# Mutating a nanobody against a DHHA1 domain-containing protein

A lysine on a loop, with a glutamate as its next neighbour, marks this site on a DHHA1 domain-containing protein from Mycoplasmatota. Nearby lie a strand and helices that mix charged and nonpolar side chains.

The target sequence, which may be one domain of the protein: MAYYDKVVPTDVVSMAADEILRTAGRKAAFVIAKMSDEKGYKLSARGIETNVQVIAEAVGGGGHFASAAARTKEPLKVFVENIRQAIIDKKEG

The starting binder, a nanobody (VHH): QVQLQESGGGLVQAGGSLRLSCVASGRGARIYSAVWFRQAPGKERKFVAAIGPGVTEYAESVKGRFTISRDNAKNTVHLQMNSLKPEDTAVYYCHSNLPGLPGEYWGKGTQVTVSS

Predicted structure:
Amino acid sequence: MAYYDKVVPTDVVSMAADEILRTAGRKAAFVIAKMSDEKGYKLSARGIETNVQVIAEAVGGGGHFASAAARTKEPLKVFVENIRQAIIDKKEG
Amino acid sequence: QVQLQESGGGLVQAGGSLRLSCVASGRGARIYSAVWFRQAPGKERKFVAAIGPGVTEYAESVKGRFTISRDNAKNTVHLQMNSLKPEDTAVYYCHSNLPGLPGEYWGKGTQVTVSS
Repeated sequence: MAYYDKVVPTDVVSMAADEILRTAGRKAAFVIAKMSDEKGYKLSARGIETNVQVIAEAVGGGGHFASAAARTKEPLKVFVENIRQAIIDKKEG
Repeated sequence: QVQLQESGGGLVQAGGSLRLSCVASGRGARIYSAVWFRQAPGKERKFVAAIGPGVTEYAESVKGRFTISRDNAKNTVHLQMNSLKPEDTAVYYCHSNLPGLPGEYWGKGTQVTVSS
């Protein structure tokens, strides 16, 4: 999971998730970036045969099986922990 | 319909205390995390406190005076406000991302007025 506390274009966030997924050899990648000071943070999630949609939905977002997103006005630390806990919860369910 | 509703605001003297509540209602509405914001007249909405599973955060201006807590059994988040100051006067809004329910959920706000 990668975090950026500055504004990053949406396509850059998605490309970062794809690069983490390819480079790290992982089946899921979660990237969080700041949209703007008043718009909060965006999660971009990508997966390889991995349901990232249910993780995004758990934090109020959505999307598709292997490509999903969420947004929040929570502080970054809180959003990160919410996503981490959602991942843990879905592995146990 | 899914809604967030704040309560507990009012008029209080400086140095006093108030306890705000935010309850989620509607089938499927379960508070996972929540944020309190406040908005003084003519000002932009500002962060006050946030809570999630295993995490809390506070604005520097309220640390040591305000405590956020969550009651999962009642689907409610509380903000205990102690040692209130006139600069705490604002409409307080509850915001939450509700699992499985896309979009942002906000309450209508509750007025807190702290007199000198």

All structures and outcomes here are computed, so experiments might tell a different story. Numbering runs sequentially along each chain and follows no antibody scheme.

At the start, the binder's CDR1 loop meets target E74, N82 and A86, while CDR2 lies along the helix bearing K77, V78 and E81. CDR3 reaches target E57 to V59 and R71 to K73, the loop lysine. Each variant is compared with the baseline, the best design so far.

## G52L and L98M

Binder G52 in CDR2 grazes target N82, and L98 in CDR3 grazes target E57 and G60. What happens when they become leucine and methionine?

Result: Predicted binding is reduced, and the pair is dropped. The variant cannot be placed reliably on the target. Leucine may crowd the space at position 52, but the two effects cannot be separated.

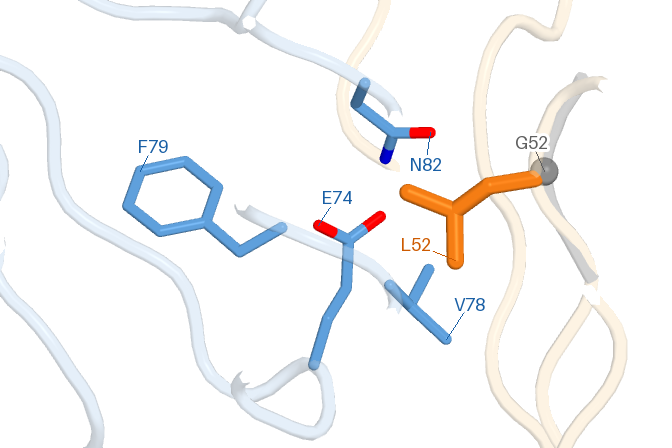
G52L is overlaid on the earlier pose, with the old residue gray, the new one orange, and target E74, V78, F79 and N82 blue. In every panel, a dashed line is a polar contact in that particular model; only those that persist from model to model count as bonds in the text.

## V55I

Binder V55 in CDR2 rests against target V78 and E81. What does one more carbon do?

Result: It is predicted to improve binding, and V55I enters the baseline. Isoleucine keeps both contacts and also reaches target K77, probably covering more of the helix's nonpolar surface, which includes the stems of its charged side chains.

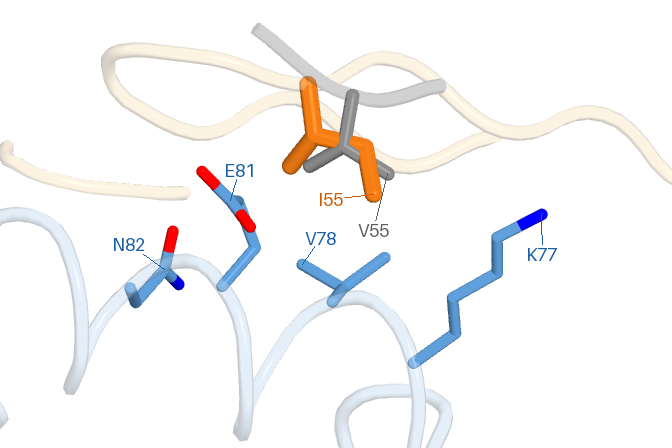
V55I is shown with target K77, V78, E81 and N82.

## H95D

Binder H95 in CDR3 has only a light contact with target K73. How does an aspartate fare there?

Result: The mutation is predicted to impair binding severely and is discarded. No dependable pose emerges. A negative charge near lysine looks attractive, but the shorter aspartate may lose its surrounding water without reaching a partner.

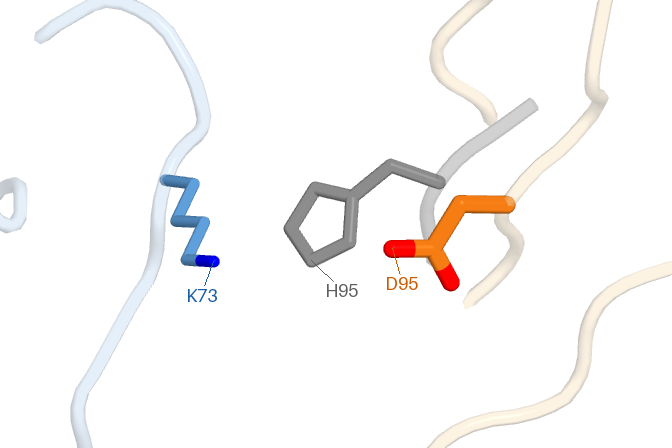
H95D is shown with target K73.

## A50V and G52L

In CDR2, binder A50 sits against target V78, and G52 just reaches N82. What follows if both grow?

Result: Together they are predicted to destabilize the complex greatly, so neither is kept. The binder's position becomes uncertain. Crowding against the helix is plausible, though neither mutation can be blamed alone.

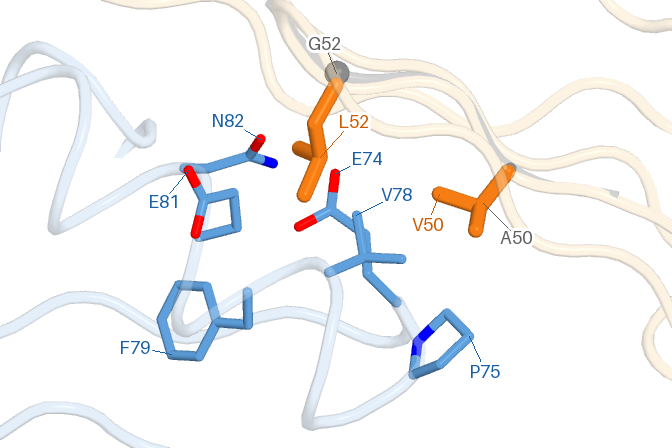
A50V and G52L are overlaid on the earlier pose beside target E74, P75, V78 and N82.

## E57N

The binder's own E57, in CDR2, lies against target K77 and V78 and forms a salt bridge with the lysine. What does a neutral asparagine change?

Result: Predicted binding is reduced, and glutamate stays. There is no reliable pose to inspect, but lost attraction to target K77 is a likely cause.

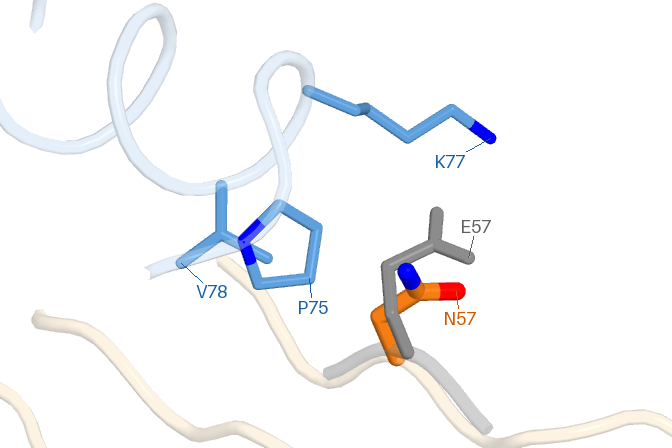
Binder E57N is shown with target P75, K77 and V78.

## L98G

Binder L98 only brushes target G60 in this baseline. What is the effect of removing its side chain?

Result: The removal is predicted to be harmful and is not adopted. The binding geometry is unresolved, and so faint a contact does not explain the loss. Glycine may leave CDR3 too flexible.

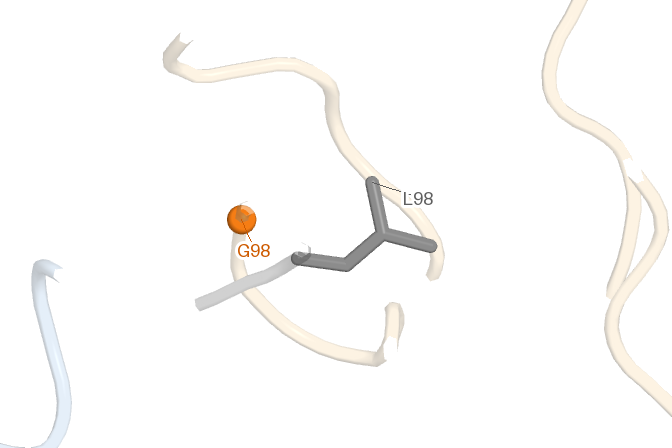
L98G is overlaid on the earlier pose, with no target residue near enough to draw.

## Y32K and G100R

Binder Y32 in CDR1 leans on target N82 and hydrogen-bonds to the backbone of N82 and A86. G100 in CDR3 shares a backbone hydrogen bond with target E57. How do two positive side chains fare?

Result: Predicted binding is greatly improved, and both mutations join the baseline. K32 lightly contacts target D89, while R100 keeps the backbone bond. Binder P53 gains contact with target E81 and N82, and H95 with K73, although binder A50 leaves V78. Attraction between K32 and the acidic D89 may contribute, but neither mutation is tested alone.

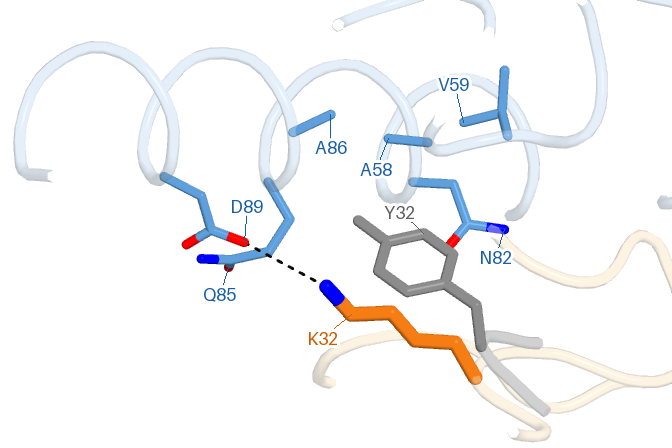
Y32K is shown with target N82, Q85, A86 and D89.

## P102E

Binder P102 in CDR3 skims target G60. What happens when glutamate replaces its rigid ring?

Result: Predicted binding is essentially unchanged, and the baseline keeps proline. E102 settles against target G61, a contact that apparently brings little net gain.

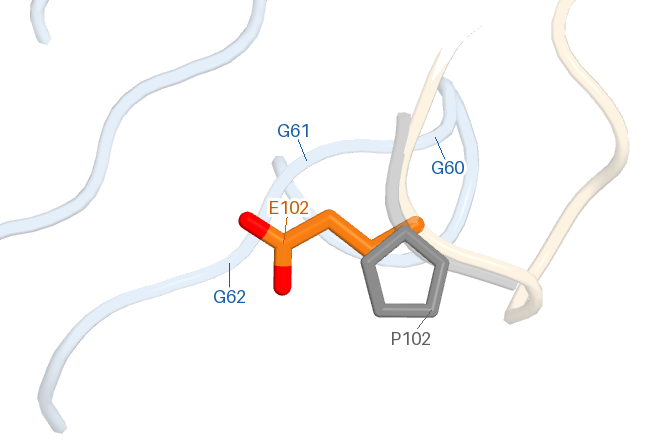
P102E is shown with target G60, G61 and G62.

## I51P

Binder I51 in CDR2 makes marginal contact with target V78. Does proline suit this position?

Result: It is predicted to be very harmful, so isoleucine remains. The variant finds no trustworthy placement. Proline restricts the backbone and lacks an amide hydrogen, so it may distort the start of CDR2.

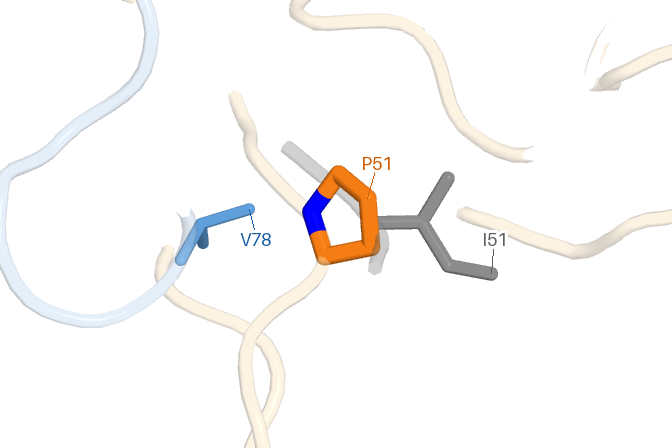
I51P is overlaid on the earlier pose near target V78.

## V35T

Binder V35 in CDR1 presses against target E74. What comes of exchanging a methyl group for a hydroxyl?

Result: The exchange is predicted to stabilize the complex and is carried forward. T35 touches target E74 and P75 only lightly, while binder E104 gains contact with target R71 and a hydrogen bond to the K73 backbone. A polar residue of similar size may suit this charged loop better than valine does.

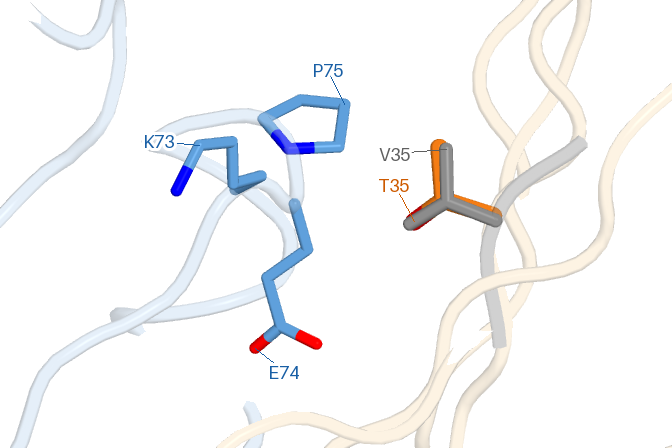
V35T is shown with target K73, E74 and P75.

## E104Y

Binder E104 in CDR3 now lies along target R71 and T72, and holds K73 by a salt bridge and a hydrogen bond to its backbone. How does tyrosine compare?

Result: Predicted binding is sharply reduced, and E104 is retained. The pose shifts, with Y104 against target V59 and G60. Binder T35 gains a hydrogen bond to target E74 as binder S33 loses its own. The new contacts seem unable to replace the glutamate's hold on K73.

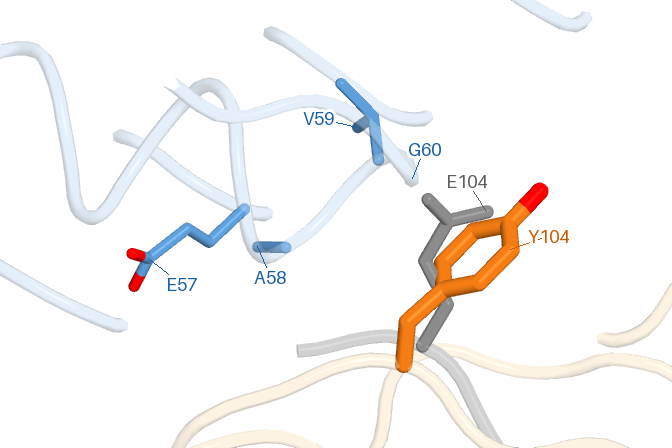
E104Y is shown near target E57, A58, V59 and G60, with the old binder overlaid on the new pose.

## I51M and R100N

Binder I51 grazes target V78, and R100 bonds to target E57 backbone to backbone. What do methionine and asparagine do here?

Result: The pair is predicted to be harmless but offers no clear gain, so the baseline stands. Both contacts persist. A backbone bond needs no particular side chain, which may be why glycine, arginine and asparagine all support it.

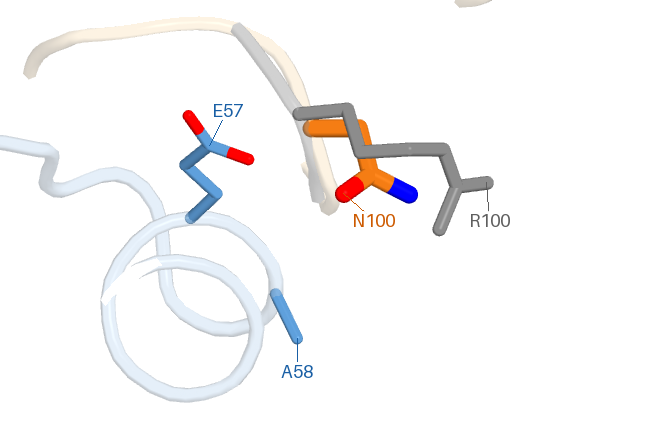
R100N is shown with target E57 and A58.

## N97S

Binder N97 in CDR3 nestles against target T72, hydrogen-bonding to it and to the R71 backbone. What does the smaller serine do in its place?

Result: Serine is predicted to impair binding strongly and is rejected. Its contacts cannot be assigned with confidence, but it is probably too short to reproduce the bonds of the asparagine amide.

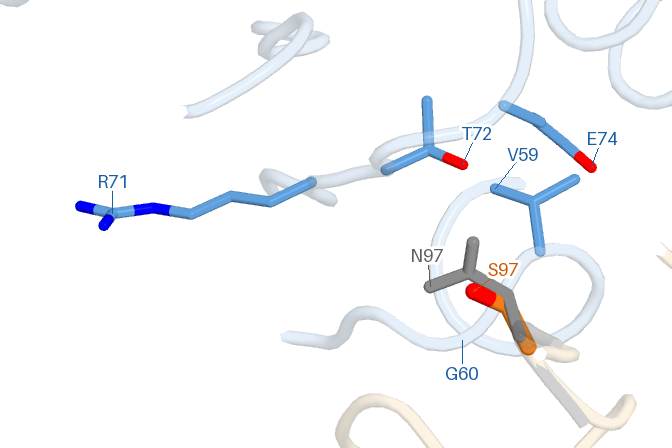
N97S is shown with target V59, G60, R71, T72 and E74.

## H95T and P102T

Binder H95 now rests on target K73, while P102 still skims G60. What if both become threonine?

Result: This variant is predicted to destabilize the complex and is set aside. T102 hydrogen-bonds to the target G61 backbone, but T95 has no lasting target contact, and binder E104 loses its packing against R71 and T72. Position 95 is the likelier cause, given the H95D and P102E results, though this pair cannot prove it.

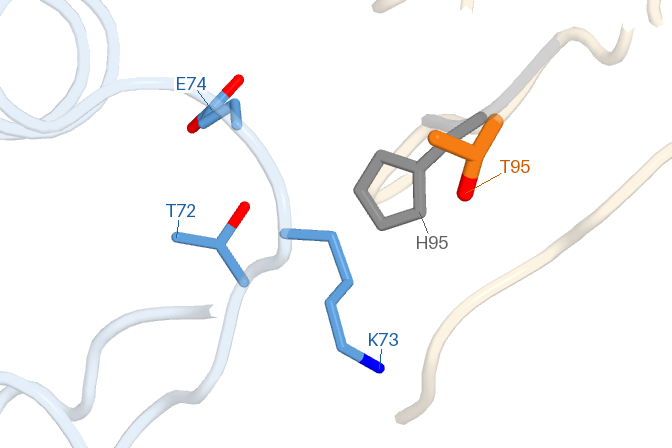
H95T is shown with target T72, K73 and E74.

## E57K and P99R

Binder E57 lies against target K77, and P99 in CDR3 against target A58. How does the complex respond to positive charges at both?

Result: Predicted binding is greatly reduced, and neither mutation is kept. Binder K57 brings a like charge close to target K77, R99 only brushes target A58 and D89, and binder E104 loses contact with R71. Repulsion probably contributes, and losing the proline may too.

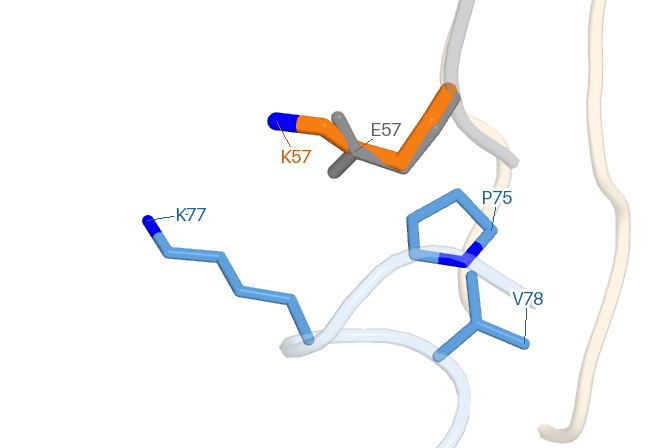
Binder E57K is shown with target P75, K77 and V78.

## T35R and E104L

Binder T35 lightly touches target E74 and P75, while E104 engages target R71 to K73. What follows from arginine at the first position and leucine at the second?

Result: The combination is predicted to be very harmful, leaving the baseline as it is. In a shifted pose, R35 meets target V78 and forms a salt bridge with E74, while L104 lies on target A58 to G60. Binder E44 pairs with K73, but binder S33 loses its hydrogen bonds to E74 and N82. The new salt bridges apparently do not repay what is lost.

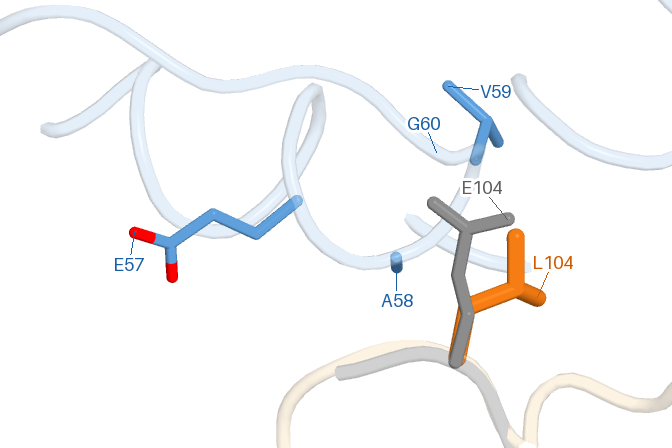
E104L is shown near target E57, A58, V59 and G60, with the old binder overlaid on the new pose.

## T35R

With binder E104 left in place, what does arginine do instead of T35, at the edge of target E74 and P75?

Result: Alone, it is also predicted to impair binding severely, and threonine stays. The binder moves, with R35 against target V78. Binder S33 again loses its hydrogen bonds, and F37 parts from target K73. Arginine is probably too large for the original arrangement.

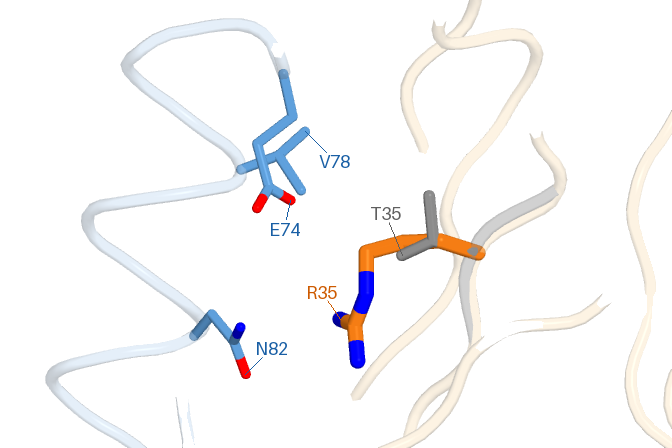
T35R is shown near target E74, V78 and N82, with the old binder overlaid on the new pose.

## G52I

Binder G52 now just reaches target V78. What does a branched, nonpolar isoleucine do there?

Result: It is predicted to destabilize the complex greatly and is not kept. I52 contacts target V78, E81 and N82, but the pose changes. Binder S33 loses its bond to E74, A50 leaves P75, and P53 leaves E81. As with the G52L variants, bulk here probably prevents CDR2 from seating closely.

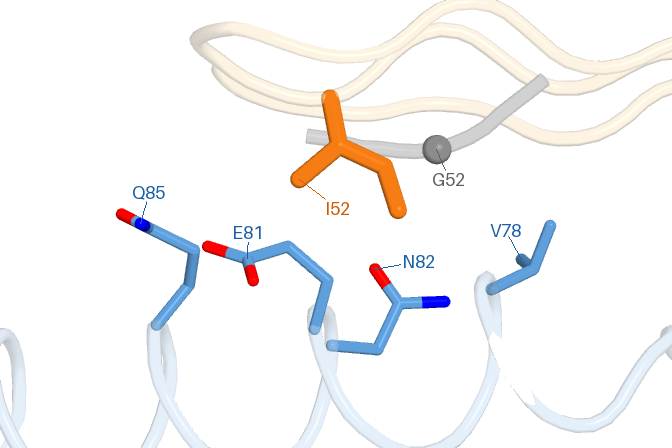
G52I is shown with target V78, E81, N82 and Q85.

## I55K

Binder I55 covers target K77, V78 and E81. How does lysine fare on this mixed surface?

Result: Predicted binding is reduced, so isoleucine remains. K55 touches the same residues, but binder P53 loses contact with target E81, and E104 with R71. Any attraction to E81 may be outweighed by the nearby K77 and a poorer nonpolar fit.

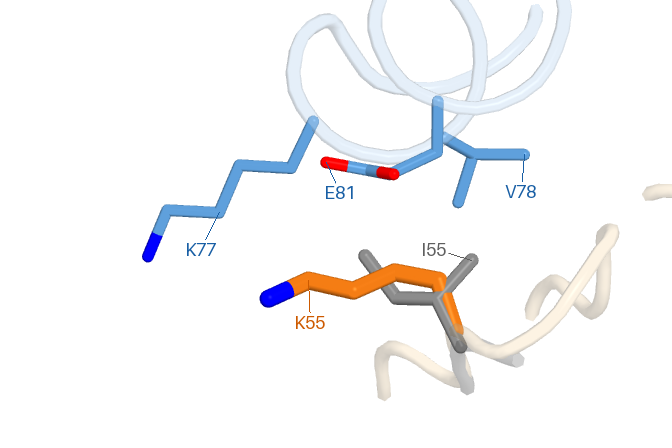
I55K is shown with target K77, V78 and E81.

## Y32K, V35T, V55I and G100R together

The best design overall carries these four mutations. Its predicted binding is greatly improved over the start, and its interface is modelled with moderate confidence.

The final sequence: QVQLQESGGGLVQAGGSLRLSCVASGRGARIKSATWFRQAPGKERKFVAAIGPGITEYAESVKGRFTISRDNAKNTVHLQMNSLKPEDTAVYYCHSNLPRLPGEYWGKGTQVTVSS

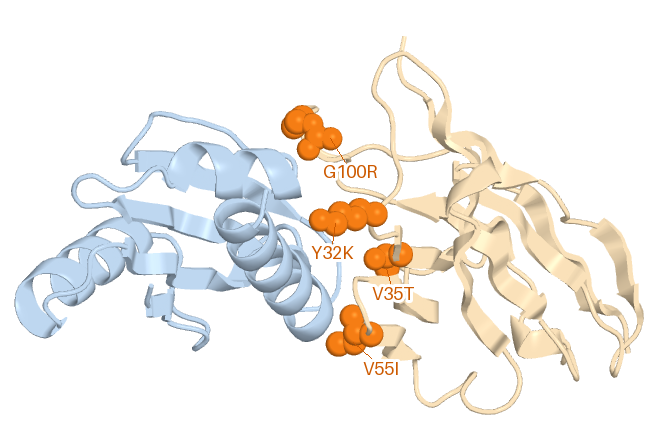
The final complex shows the target in pale blue and the binder in pale orange, with side chains that differ from the start as orange spheres.

## What does this target want from a binder?

Around target R71 to E74, the predictions favor closely fitted polar groups. Binder E104 supplies a negative charge for K73, N97 an amide for T72 and the R71 backbone, and S33 a hydroxyl for E74 and the nearby N82. The rings of binder H95, F37 and W106 flank K73, and a small, polar threonine is preferred at position 35. S33, F37 and W106 are never mutated, so their roles rest on modelled contacts alone.

Along the helix from target K77 to D89, the predictions favor nonpolar isoleucine at binder position 55, glutamate at 57 and glycine at 52. Binder K32 forms a salt bridge with D89 in the final model, although its benefit is not separated from that of G100R. Binder positions 100 and 102 appear more tolerant.

The predictions argue against bulk at binder positions 35 and 52, lysine close to target K77, proline at 51 and glycine at 98. They also disfavor giving up H95, N97 or E104. Wherever a variant gains contacts in a shifted pose, predicted binding is much reduced, so additions that preserve the existing fit are the more promising choice.